# A minibinder against a heptose phosphate adenylyltransferase

Our target was D-glycero-beta-D-manno-heptose 1-phosphate adenylyltransferase from a Chloroflexota bacterium.

Its sequence, possibly one domain of the protein, was: MPRLIEARRVPVDDLEEFGRRERSLGHRVVLTNGCFDLLHPGHIAVIRAAADLGETLVVAVNSDDSVRRLKGPDRPVMNLDDRLTVLQSLRWIDMVVGFDQDTASELIEMLRPDCYVKGADYGPKPGTTPLPEWPTLQRLSVEVVFVPLLPGSTSTNLISRYGNTS

The site combined a largely hydrophobic strand, neighbouring helices and proline-rich loops.

Against it stood an 83-residue helical minibinder: MTIEEFRKEAREIAEKYPDPKDRSRLFANLSNLTNELIKDLTDEQKEKMYAELPKLYQKHGSQEKFDIEAYLDEFEKIHNKVL

The binder's helix 2 lay against the target helix spanning A45 to L53 and the strand from E143 to V147, while its helix 3 covered target W134, F146 and nearby loops. All structures and binding outcomes here were computed, not measured. Each mutant was built from, and compared with, the best design so far, the incumbent.

## The P148 loop and the A45 helix

We begin with K55L, Y57L and Q58K in helix 3, predicted to be far worse than the incumbent. Binder Y57 had rested on target F146, Q58 had hydrogen-bonded to the backbone of target L149, and K55 was peripheral. No reliable complex emerged. Losing the ring or the amide may have mattered, but their effects cannot be separated.

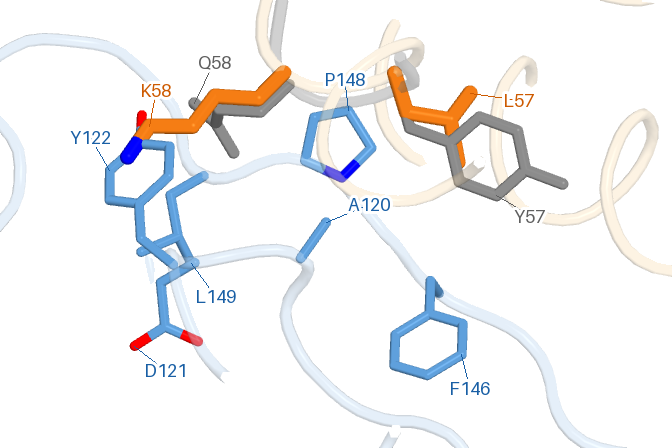
Q58K and Y57L overlaid on the incumbent's pose near target F146, P148 and L149, with old side chains gray, new ones orange and target residues blue. Here and below, any dashes link polar atoms that lie close in one sampled model; the text goes by what most predictions agree on, which may be fewer bonds.

With F27W, D43E and Q58R, the interface was predicted to bind far worse. Binder F27 and Q58 had both touched target P148, while D43 only grazed target Q138. Larger side chains might have crowded the proline, though there was no dependable pose to inspect.

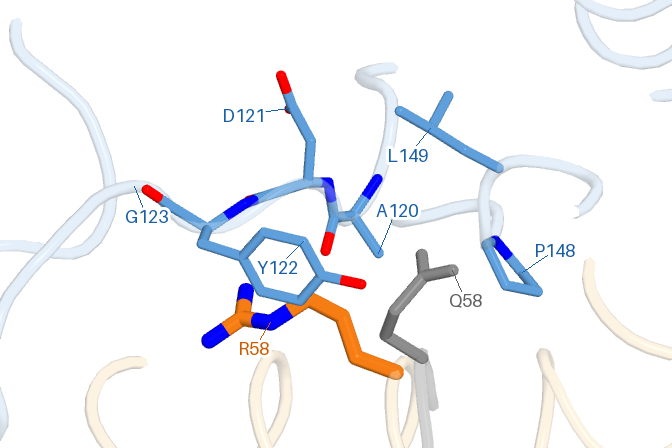
Q58R overlaid on the incumbent's pose near target A120, P148 and L149.

Versus the incumbent, S24E was predicted to be much the weaker binder. This helix 2 serine had sat against target A45, and replacing it was enough to leave the docking uncertain. A long, acidic side chain apparently suited the spot poorly, despite target R48 nearby.

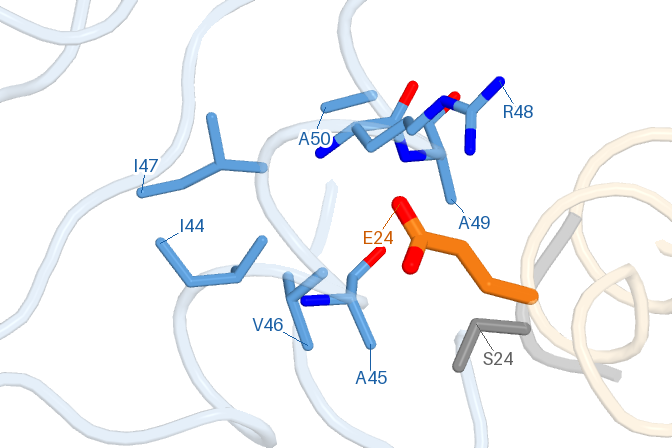
S24E overlaid on the incumbent's pose near target A45, R48 and A49.

## Around L53, V145 and W134

The expected effect of F27R, A28V and E47Q on affinity was severely detrimental. Binder F27 had leaned on target P148, E47 had lain against target T129 and W134, and A28 had made only glancing contacts. No convincing pose remained, perhaps partly because a charge had replaced the ring against proline.

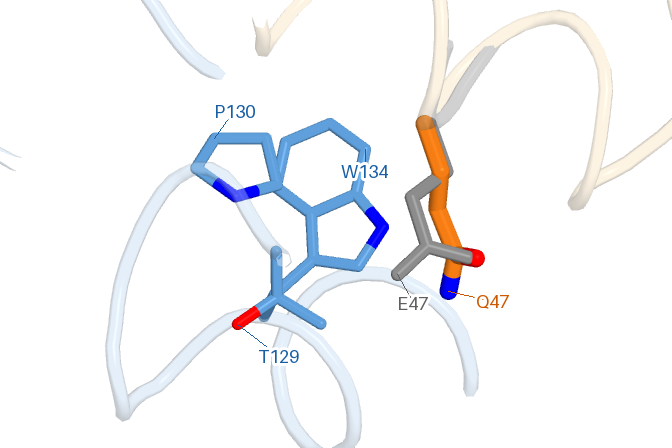
E47Q overlaid on the incumbent's pose near target T129, P130 and W134.

Next, S24E, A28E and E52R against the incumbent: far worse in prediction. The binder could not be placed reliably, as with S24E alone. The additional cost of an acid at binder position 28, facing hydrophobic target A49, L53 and V147, was therefore unknown, as was that of reversing the peripheral charge at 52.

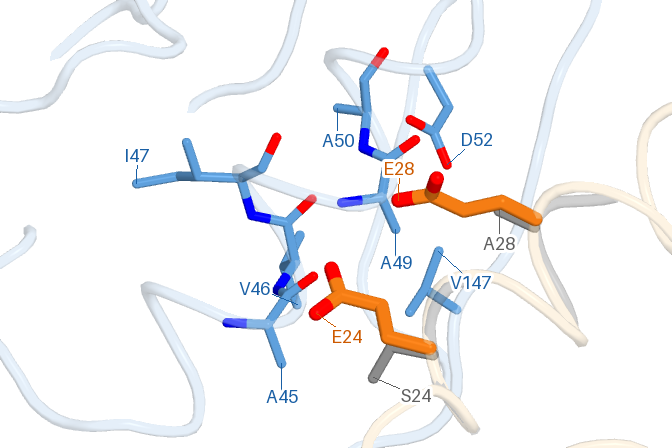
S24E and A28E overlaid on the incumbent's pose near target A45, A49 and V147.

The mutant with A28V, A51I and K55Y was modelled as binding worse. Binder V28 settled against target A49, L53 and V145, Y55 reached target P124, and I51 stayed marginal. However, binder N32, Y50 and P54 lost contact with target L53, P130 and A120, respectively. The added bulk may have shifted the binder, trading old contacts for new.

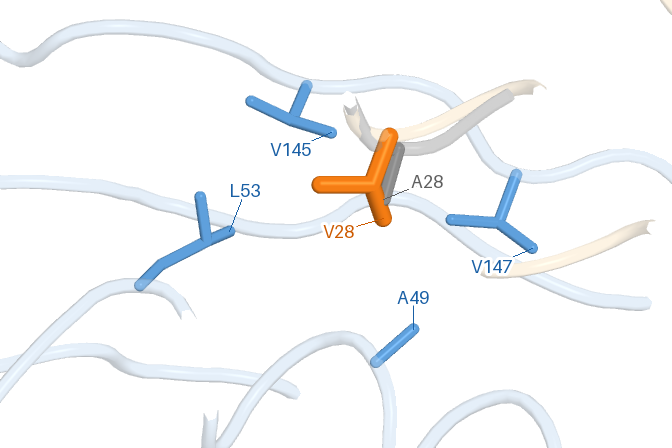
A28V beside target A49, L53, V145 and V147.

Compared with the incumbent, N35L, E47V and P54W gave a far weaker predicted binder. Leucine could not reproduce the hydrogen bond from binder N35 to the backbone of target V144. Valine shortened the side chain facing target W134, and tryptophan added bulk where proline had met target A120 and F146. With no trustworthy pose, all three remained suspects.

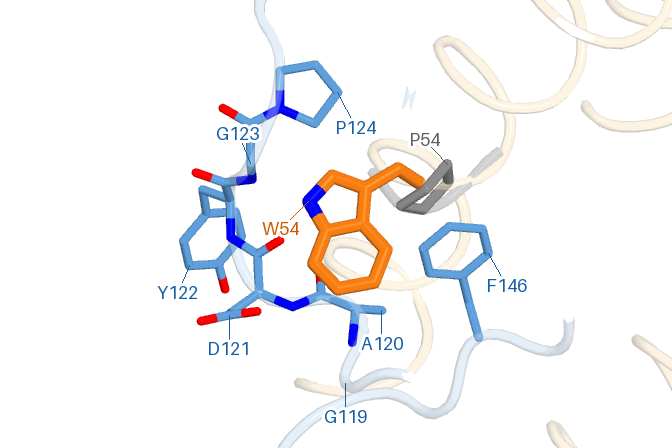
P54W overlaid on the incumbent's pose near target A120, P124 and F146.

The predicted effect of N32L on affinity was beneficial. In helix 2, asparagine had packed against target L53; leucine kept that contact and reached target E143 and V145, while binder A28 closed onto L53. A nonpolar side chain of similar size probably covered this greasy patch without the cost of burying an amide. This mutant became the incumbent.

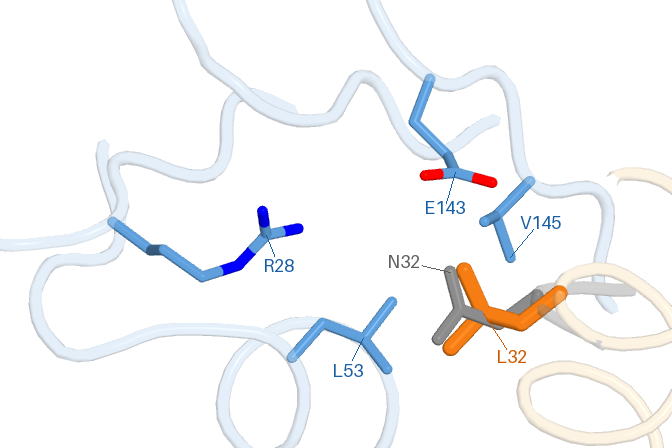
N32L beside target L53, E143 and V145.

Then came S31D, L32Y and P54M, computed to be far worse. Binder S31 had hydrogen-bonded to the backbone of target F146, and aspartate would bring a charge against that strand. The other mutations enlarged side chains already touching the target. Either charge or crowding could explain the lack of a clear pose.

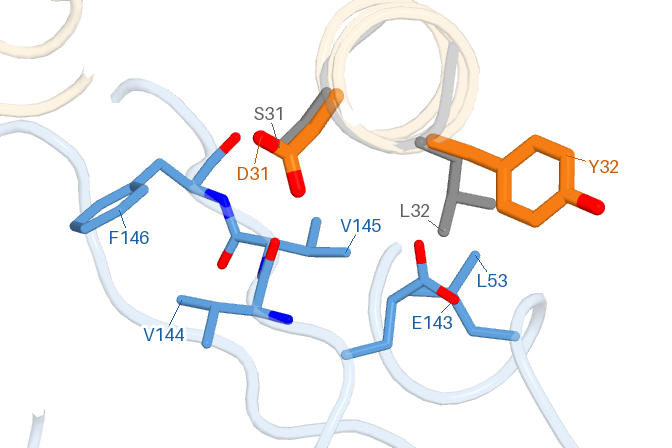
L32Y and S31D overlaid on the incumbent's pose near target L53, V145 and F146.

For A28S, L32I and Y57L, predicted binding was far worse. These modest-looking changes added a hydroxyl near target L53, altered the branching against target V145 and removed a ring from against target F146. No credible complex emerged to show which mattered.

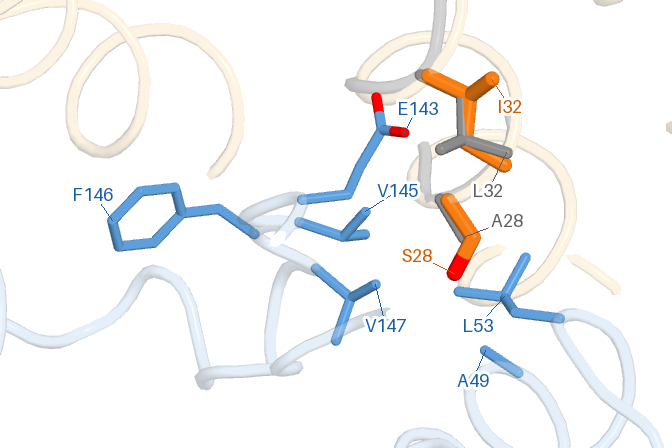
A28S and L32I overlaid on the incumbent's pose near target A49, L53 and V145.

## The polar rim and flanking loops

Versus the incumbent, the S24Y, L32R and Q58Y mutant was predicted to be the weaker binder. Binder Y24 hydrogen-bonded to target R48, and R32 formed a salt bridge with target E143. But R32 also approached the target's positively charged R28, and binder position 58 lost its bond to the target L149 backbone. Those costs may have outweighed the gains.

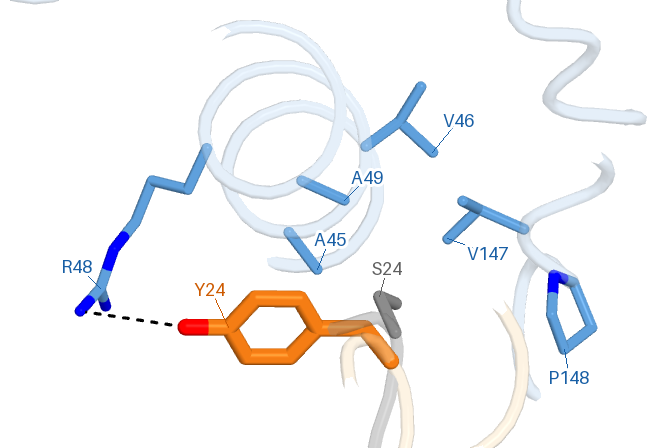
S24Y beside target A45, R48 and A49.

The expected effect of N29Q, K55E and F75L on affinity was favorable. Binder Q29 only brushed target D52 and L53, E55 skimmed target A120, and L75 in helix 4 made no lasting target contact. The contacts did not explain the gain. All three mutations passed into the new incumbent.

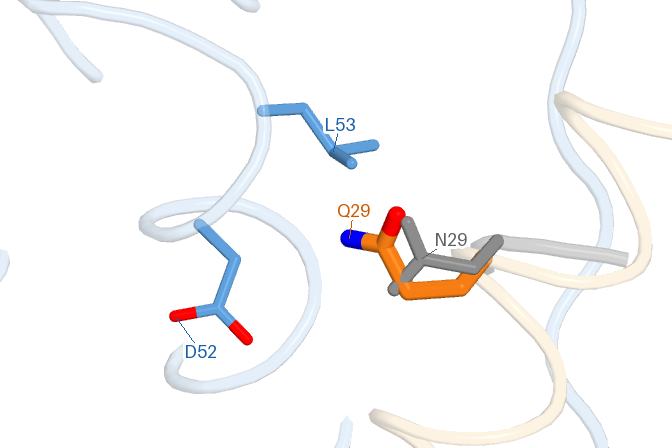
N29Q beside target D52 and L53.

Set against that incumbent, A28Y, A51I and Q58Y were predicted to be far worse. Binder A28 had fitted against target L53, probably with too little room for tyrosine, and Q58Y removed the amide that bonded to target L149. Binder A51 had hardly participated. The mutant's placement was unresolved.

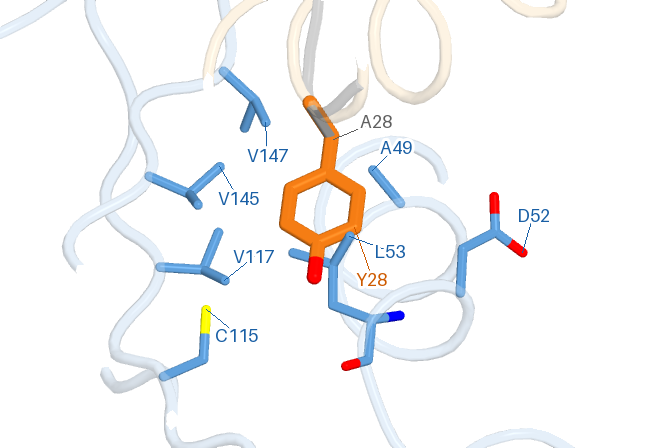
A28Y overlaid on the incumbent's pose near target A49, L53 and V145.

With E47N, the interface was predicted to bind about the same. The binder's glutamate had lain against target P130 and W134; the shorter asparagine hydrogen-bonded to W134 instead. The trade seemed even, suggesting the charge was dispensable, and the incumbent kept E47.

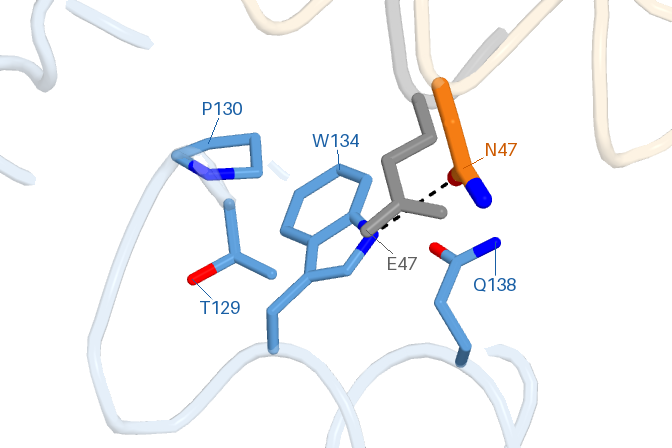
E47N beside target P130 and W134.

Relative to the incumbent, S24D, P54A and G61V made a much weaker predicted binder. Binder D24 gained a salt bridge with target R48 but lost serine's hydrogen bond to the target P148 backbone. Binder V61 reached P148, while A54 left target A120 and F146 for P124. Binder A28 and L32 also came off target L53, suggesting that the new contacts could not repay the lost packing.

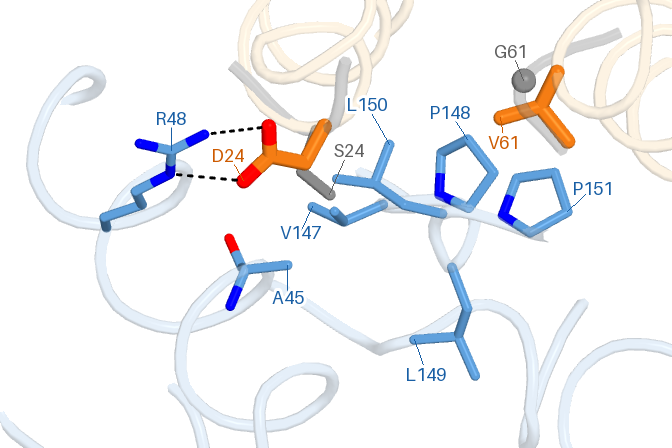
S24D and G61V beside target A45, R48 and P148.

## What this target wants

The best design carried N29Q, N32L, K55E and F75L, and was predicted to bind far better than the start, in a confidently modelled pose.

Its sequence was: MTIEEFRKEAREIAEKYPDPKDRSRLFAQLSLLTNELIKDLTDEQKEKMYAELPELYQKHGSQEKFDIEAYLDELEKIHNKVL

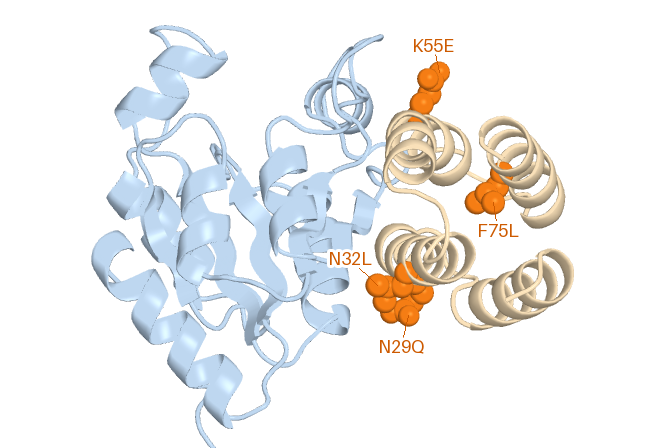
The whole final complex, with the target pale blue, the binder pale orange and side chains differing from the start as orange spheres.

The predictions favored a close-fitting hydrophobic centre. The clearest evidence was for leucine at binder position 32, over target L53 and V145. Alongside it, small A28 touched target L53, aromatic F27 met target P148, and Y50, P54 and Y57 gathered around target F146.

Neutral polar side chains at binder S24, S31, N35 and Q58 hydrogen-bonded to the target backbone. At the rim, binder D22 and R25 paired with target R48 and D52, and binder position 47 accepted either glutamate or asparagine.

The predictions argued against glutamate at binder position 24. Less certainly, because those mutations came in groups, they also disfavored enlarging A28, replacing P54, removing the rings at 27 and 57, and giving up backbone hydrogen bonds for extra bulk or a salt bridge.